# Nanobody substitutions against a DUF4286 family protein

The target is a DUF4286 family protein from Bacteroidota: MIIERNVFQLRFGTAKESIQIWKEILDEAKKSNMHTPEIRLLTDISGRAYTLVMEIHLKSFTDINPKNTLWVSSPRFQELYRKFVPLCESAVREYYKIEQLI

The starting binder is a nanobody (VHH): EVQLVESGGGLVQPGGSLRLSCTASGMTGTIYQAGWYRQAPGNQRELAATIVGDRLIYYADSVKGRFTISRDKNTVYLQMNSLKPEDTAVYYCHLRVEIEFFYYEDYWGQGTQVTVSS

This is the structural model for those sequences.
């Protein structure tokens, strides 16, 4: 099982608007098909301020199937994402293997 | 304009091998994910193999151990070994291209027929 962590460093003062846009993006994703991977939207409570993390939990072959995530290339997603881009300074993608769950 | 050209399909006997290729041209961005889907008559199109980046590879259970997906720059391959009649389908290349961070475009090939019969 793999976690894809998309870590966005936000421009100072843009956290509230950024979170709101991403909540709308994820709400649209939830509407889009029969199966959606587990997604977590996280913000810092310590460490580097103005950090927004979107984690995608890839647990199965179905989760990695692009057919279940075609909305990421849709006009609606692209419209919302364009509003987010100017609020963001930089981004990095990280992959973690889940070695154990208890 | 992005174009995907698939090749390598054909007729083969059971136990035989084929190598599919898919070459992308006209892209702006990098391949985030590539895959091969297949569709037998009367069935839905299903994912057979996919590669995320250049290392995260997933196979459907029905092809695991027999098919190998790989890529070299803008070309994606599917090596199909120990072919069975149930592998008969139209095989479609899929590319998810990242234009900028987490901003994707999806492209589909026109399909190449693979027929496994004696």
């Amino acid at each position: 099982m793999i976690i894809e962590r998309n870590v966005f460093q936000l421009r100072f003062g843009t956290a509230k608007e950024s979170i709101q846009i991403w909540k709308e993006i994820l709400d649209e994703a939830k509407k889009s098909n029969m199966h959606t991977p587990e997604i977590r939207l996280l913000t810092d409570i310590s460490g580097r301020a103005y950090t927004l993390v979107m984690e995608i939990h890839l647990k199965s072959f179905t989760d990695i199937n692009p057919k279940n995530t075609l909305w990421v290339s849709s006009p609606r997603f692209q419209e919302l994402y364009r509003k987010f881009v100017p609020l963001c300074e930089s981004a990095v993608r990280e992959y973690y293997k889940i070695e154990q769950l208890i | 304009e992005v174009q995907l050209v698939e090749s390598g399909g054909g007729l083969v006997q059971p136990g035989g091998s084929l190598r599919l290729s898919c070459t992308a041209s006209g892209m702006t961005g990098t391949i985030y994910q590539a895959g091969w889907y297949r569709q037998a008559p009367g069935n839905q199109r299903e994912l057979a193999a996919t590669i995320v980046g250049d290392r995260l590879i997933y196979y459907a259970d029905s092809v695991k151990g027999r098919f190998t997906i790989s890529r070299d720059k803008n070309t994606v391959y599917l090596q199909m070994n120990s072919l069975k009649p149930e592998d008969t389908a139209v095989y479609y290349c899929h590319l998810r291209v990242e234009i900028e961070f987490f901003y994707y475009e999806d492209y589909w090939g026109q399909g190449t027929q693979v027929t496994v019969s004696s």

The site spans helices and strands of the target. The binder's CDR3 loop reaches target Asn6, Phe8, Trp22, Tyr81 and Arg93, while its CDR1, CDR2 and framework meet the stretch from target Phe61 to Lys67, along with Glu4 and Tyr95. Numbering is sequential along each chain, with no antibody scheme applied.

All structures and outcomes here are computed predictions, and no binding was measured. Each candidate is built from the current lead, initially the starting binder, and compared with it.

1. What does Y58F/Y103L/Y104P, in CDR2 and CDR3, do to the starting binder? Result: Predicted affinity falls, and the lead is unchanged. Phe58 keeps target Phe61 but trades Ile64 for Thr62. Leu103 has no hydroxyl to hydrogen-bond with target Arg82. Pro104 gains contacts with target Val72's neighbors Phe77, Gln78 and Tyr81 but loses the bond to Arg93. Framework bonds to target Asn65 and Lys67 also disappear, so the cost may be spread across the interface.

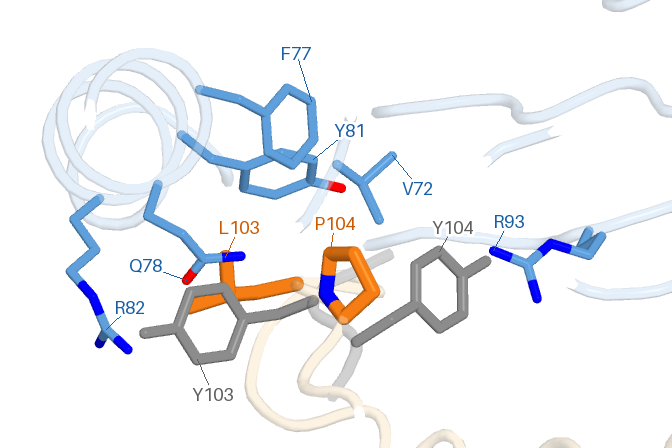
Y104P and Y103L near target Val72, Tyr81, Arg82 and Arg93, with old side chains gray, new ones orange and target residues blue. Throughout, dashed lines are the polar contacts of just the one model drawn; the discussion ignores those that don't recur across predictions.

2. How does L56M/D106H, in CDR2 and CDR3, fare? Result: It is far inferior by the score and is dropped. Met56 keeps target Tyr95 and adds Phe61. His106 exchanges the aspartate's hydrogen bond to target Ser73 for one to Thr69, and rests against Pro66. These local changes do not explain the loss, though the framework's weakened hold on target Lys67 and Phe61 may contribute.

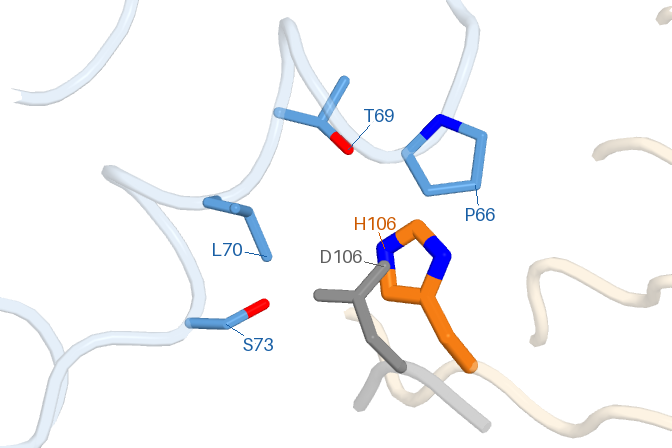
D106H near target Pro66, Thr69, Leu70 and Ser73.

3. What follows from Y58F/Y104K/D106H? Result: There is a large predicted loss, and the lead stands. No reliable complex emerges, so the new contacts are unknown. Previously, binder Tyr58 lay against target Phe61 and Ile64, Tyr104 bonded to target Arg93, and Asp106 to target Ser73. Removing both polar links while making CDR3 more positive could be responsible.

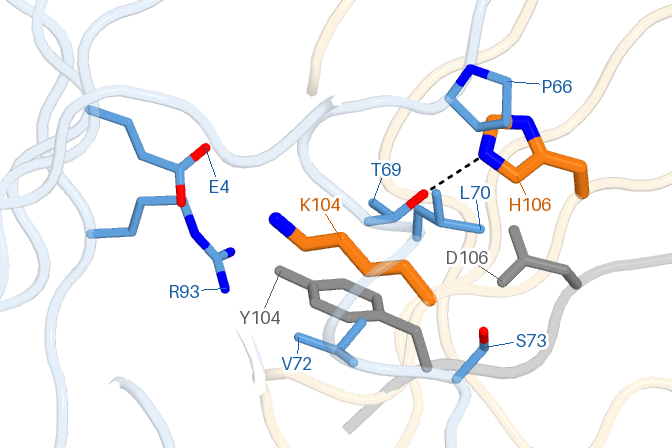
Y104K and D106H near target Thr69, Val72, Ser73 and Arg93.

4. What is the effect of D54G/Y103L, in CDR2 and CDR3? Result: The pair is predicted to be harmless, without improving on the lead, and is not kept. Binder position 54 has no lasting target contact as aspartate or glycine. Leu103 still lies against target Gln78 and Tyr81, suggesting that a hydrophobic side chain can serve here without the tyrosine's bond to Arg82.

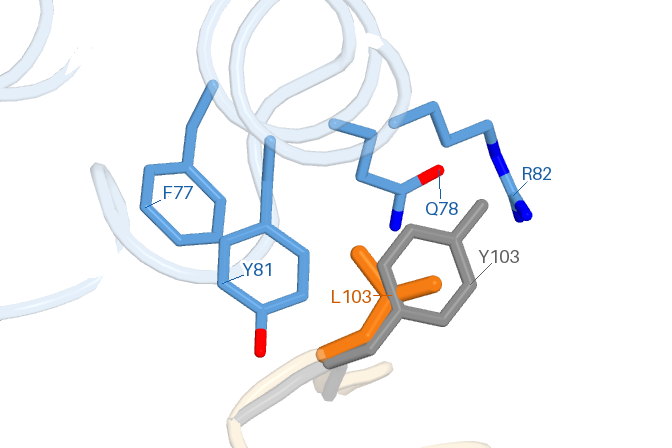
Y103L near target Gln78, Tyr81 and Arg82.

5. How does CDR3 respond to R96P/Y103I/Y104I? Result: Predicted affinity falls sharply, so none is retained. The binder cannot be placed with confidence. Its Arg96 had hydrogen-bonded to target Pro66 and Thr69, which a proline side chain cannot do. The isoleucines likewise cannot reproduce the tyrosines' bonds to target Arg82 and Arg93. Any of these losses may matter.

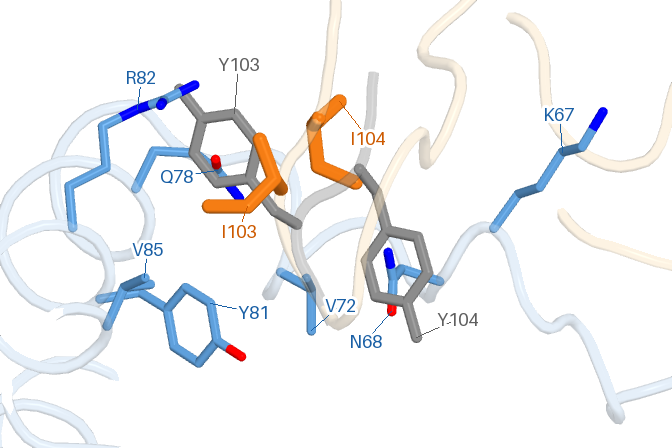
Y104I and Y103I near target Val72, Gln78, Tyr81 and Arg82.

6. What happens with Y32V/Q33R/H94R, in CDR1 and at the base of CDR3? Result: The set is predicted to be very harmful and is discarded. Its binding mode is uncertain. In the lead, Tyr32 bonds to target Glu4 and Tyr95, Gln33 bonds to the backbone of target Ile64, and both Gln33 and His94 touch target Pro66. Two long, charged arginines may fit poorly around that proline.

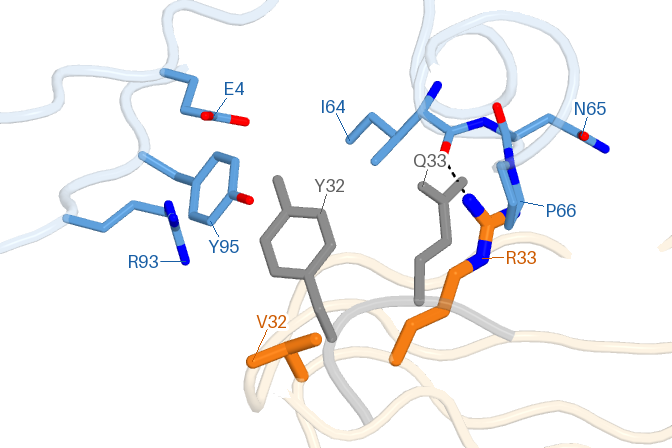
Q33R and Y32V near target Glu4, Ile64, Pro66 and Tyr95.

7. Where does Y32V/E100L/E105D, in CDR1 and CDR3, leave the design? Result: It is far inferior by the score, leaving the lead in place. Val32 gives up the tyrosine's contacts with target Glu4, Arg93 and Tyr95. Binder positions 100 and 105 make no persistent contact before or after. Contacts with target Pro66 and Lys67 also slip, and modest packing gains elsewhere apparently do not compensate.

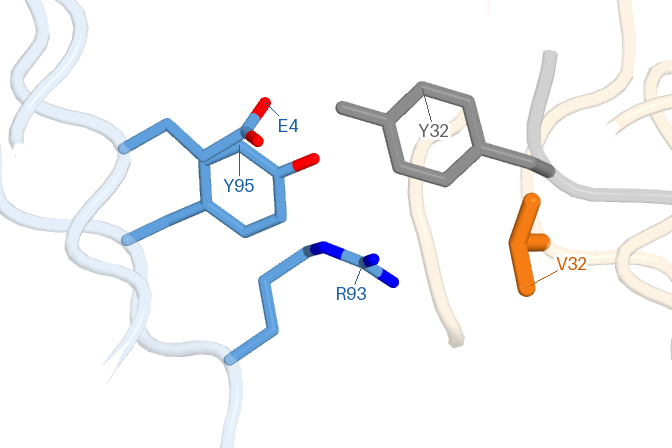
Y32V near target Glu4, Arg93 and Tyr95.

8. What comes of the ring exchanges Y32F/F101H/F102Y? Result: The predicted loss is large, and the lead stays. No dependable arrangement is found. Binder Phe101 had packed against target Phe8, Ala91 and Val92, and Phe102 against target Trp22, Met54 and Phe77. More polar rings may suit these largely hydrophobic surroundings poorly. Phe32 also lacks the hydroxyl for hydrogen bonding to target Glu4.

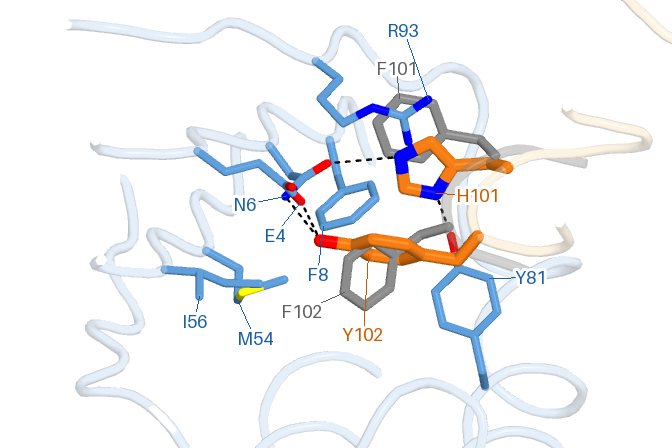
F102Y and F101H near target Asn6, Phe8, Met54 and Tyr81.

9. How does Y58F/F102M/Y104K compare with the lead? Result: Predicted affinity rises, and all three substitutions enter a new lead. Phe58 keeps target Phe61 and Ile64 and adds Met1 and Ile2, a nonpolar setting that plausibly suits a ring without a hydroxyl. Met102 touches less than the phenylalanine did, retaining target Phe77 and Tyr81. Lys104 keeps target Val72 but replaces a bond to Arg93 with a nearby like charge. Phe58 offers the clearest contact gain, but it also appeared in candidates 1 and 3, so credit belongs to the combination.

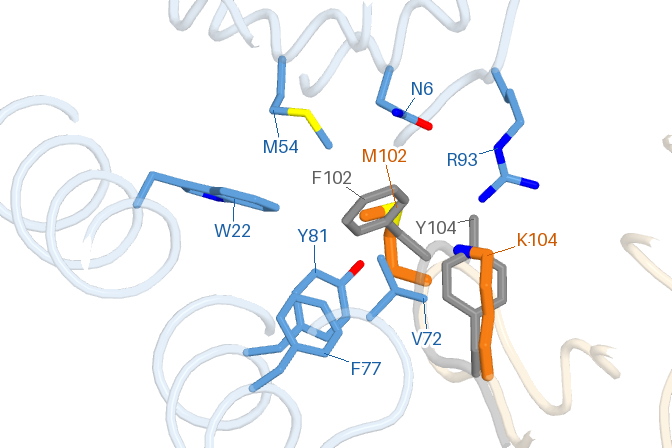
F102M and Y104K near target Val72, Phe77, Tyr81 and Arg93.

10. What does Y32H/F58Y/M102F, which includes two reversions, do? Result: It is predicted to be very harmful, so the current lead remains. His32 bonds to target Tyr95 instead of Glu4, and Tyr58 retains only target Phe61. Phe102 regains broad packing, including target Trp22 and Met54, but the binder shifts and loses its bonds to target Ile64 and Asn65. Fuller packing in one place apparently cannot offset those losses.

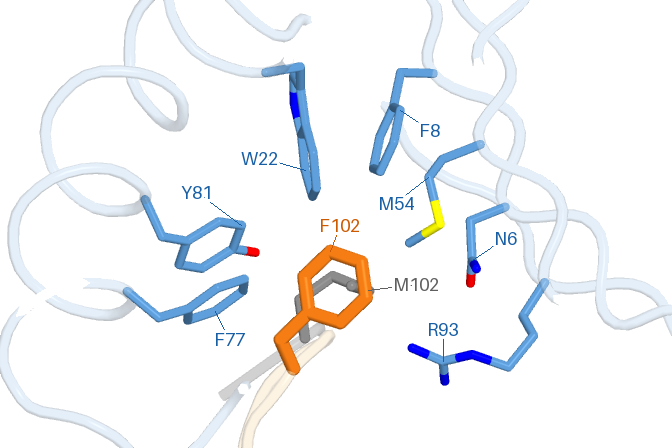
M102F near target Phe8, Trp22, Met54 and Phe77.

11. What is the outcome of Y32D/F58L/Y59F, in CDR1 and CDR2? Result: Predicted affinity drops steeply, and the set is rejected. Asp32 bonds to target Tyr95 but leaves Glu4 and Arg93. Leu58 only grazes target Phe61 and Ile64, suggesting that it lacks the ring's reach. Binder position 59 hardly meets the target in either form. The bonds to target Ile64 and Asn65 are again lost.

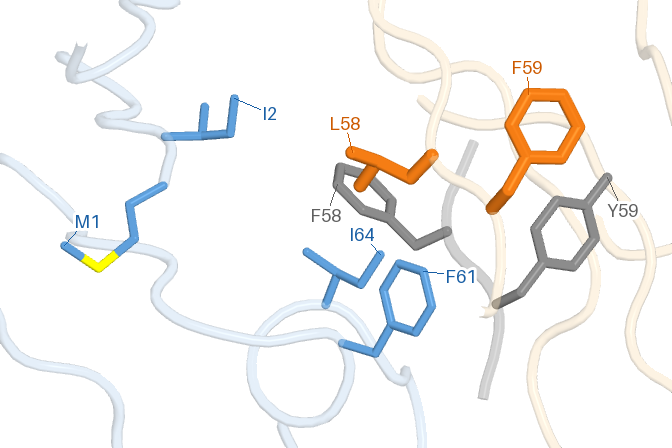
F58L and Y59F near target Met1, Ile2, Phe61 and Ile64.

12. How does Q33I/R96N/F101E, in CDR1 and CDR3, perform? Result: It is far inferior by the score and goes no further. The modelled complex is unreliable. Ile33 cannot make the glutamine's bond to target Ile64, and Asn96 may be too short to reach target Pro66 and Thr69. Glu101 introduces a charge where phenylalanine covered target Phe8, Ala91 and Val92, which would probably be costly.

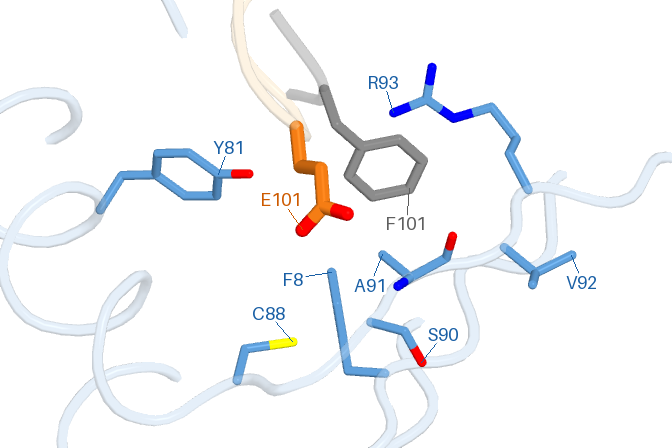
F101E near target Phe8, Ala91, Val92 and Arg93.

13. What results from T50I/R96Q/Y103W, in CDR2 and CDR3? Result: A large predicted loss leaves the current lead intact. Again there is no trustworthy placement. Binder Thr50 only brushed target Ile64, while Tyr103 lay against target Gln78 and Tyr81, and both replacements add bulk. Every candidate replacing Arg96 has fared badly, hinting that its reach and charge matter, although it is never changed alone.

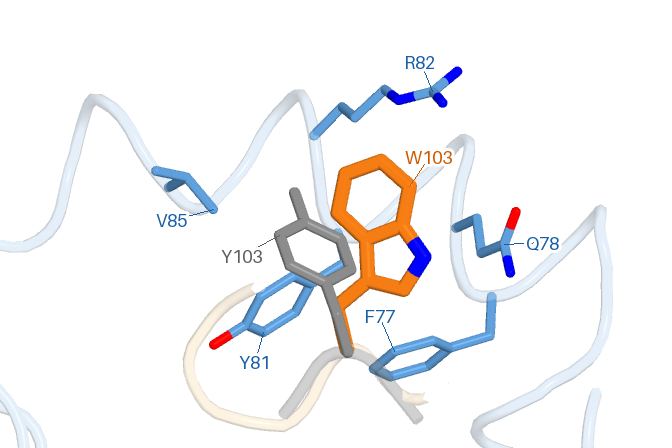
Y103W near target Phe77, Gln78 and Tyr81.

14. What do the larger side chains of T50M/F101W bring? Result: Predicted affinity falls a long way, and neither is kept. Met50 now packs against target Ile64 and Pro66, and Trp101 preserves the phenylalanine's contacts. However, binder Gln33 loses target Pro66, Arg96 loses target Val72, and Tyr103 moves off target Tyr81. The extra bulk may displace neighbors, though the contacts hardly explain so large a drop.

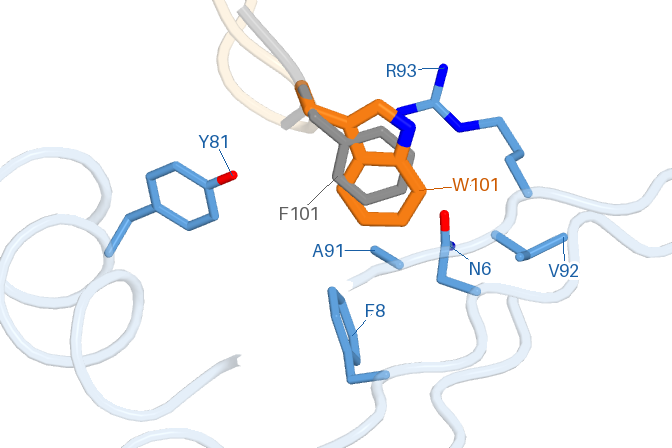
F101W near target Phe8, Tyr81, Val92 and Arg93.

15. How does the CDR2 pair V52I/L56M fare? Result: It is superior by the score and becomes the current lead. Both positions pack against target Tyr95 before and after, so the contacts do not reveal the cause. Slightly longer hydrophobic side chains may fit that ring more closely. L56M also appeared in candidate 2, so its value may depend on its partners.

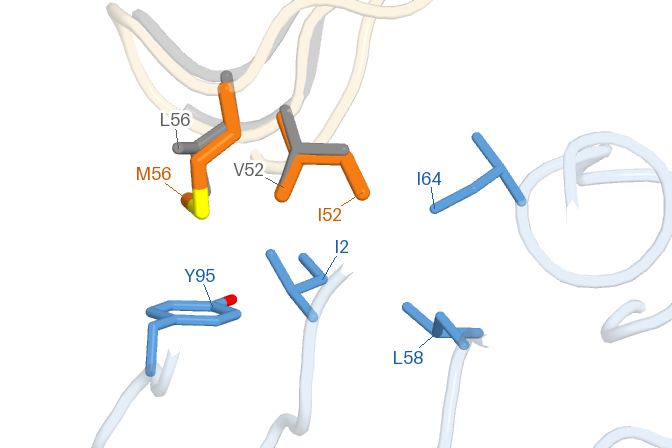
V52I and L56M near target Ile2, Ile64 and Tyr95.

16. What does Y32D/E100D/D106H, in CDR1 and CDR3, do to this lead? Result: It gives a predicted gain, and all three are carried forward. Asp32 abandons target Glu4 and Arg93. Asp100 rests against target Tyr81 and bonds to it through its own backbone, where glutamate made no steady contact. His106 leaves target Ser73 to pack on Pro66 and Leu70 and bond to the Thr69 backbone. Binder Tyr37 and Leu47 also gain target Pro66, as Arg96 releases it. Y32D and D106H both featured in earlier losses, so this rearrangement probably depends on context.

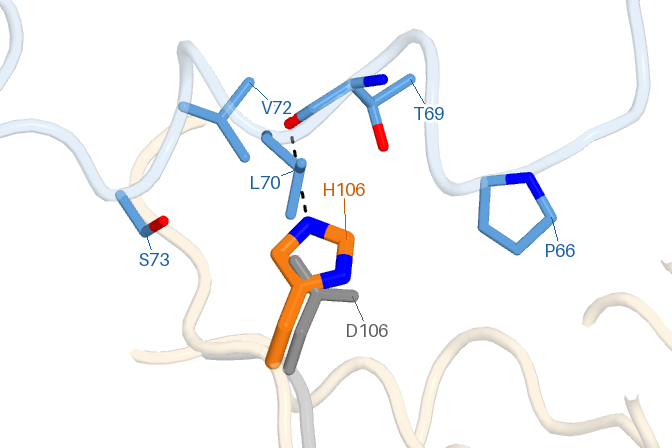
D106H near target Pro66, Thr69, Leu70 and Ser73.

The best design overall is candidate 16, carrying Y32D/V52I/L56M/Y58F/E100D/F102M/Y104K/D106H. It is far superior to the start by the score, and its interface is predicted with confidence.

Its sequence is: EVQLVESGGGLVQPGGSLRLSCTASGMTGTIDQAGWYRQAPGNQRELAATIIGDRMIFYADSVKGRFTISRDKNTVYLQMNSLKPEDTAVYYCHLRVEIDFMYKEHYWGQGTQVTVSS

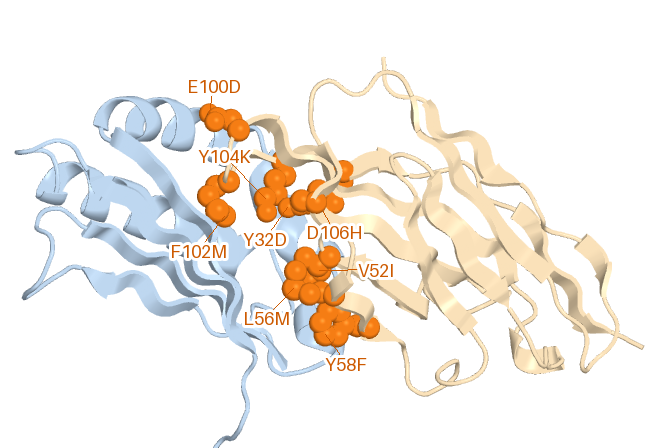
The final complex, with the target pale blue, the binder pale orange and side chains differing from the start shown as orange spheres.

Against this target, the predictions favor hydrophobic side chains of suitable size. Binder Phe101 covers target Phe8, Ala91 and Val92, while flexible Met102 ends up reaching target Trp22 and Met54. Tyr103 lies along target Gln78 and Tyr81, where leucine also seems tolerated. In CDR2, Phe58 meets target Ile2, Phe61 and Ile64, and Ile52 and Met56 meet target Tyr95.

They also favor polar side chains that hold the region around target Pro66: binder Gln33 bonded to target Ile64, Tyr37 to target Asn65 and Lys67, and Arg96 and His106 to target Thr69. Binder Glu98 keeps a salt bridge with target Arg93 from start to finish.

The predictions discourage replacing binder Gln33, Arg96 or Phe101, enlarging position 50, shrinking the ring at 58, or loosening the hold on target Ile64 through Lys67. Because every candidate combines substitutions, these preferences are inferences, and positions 32 and 106 show how much the outcome can depend on the rest of the binder.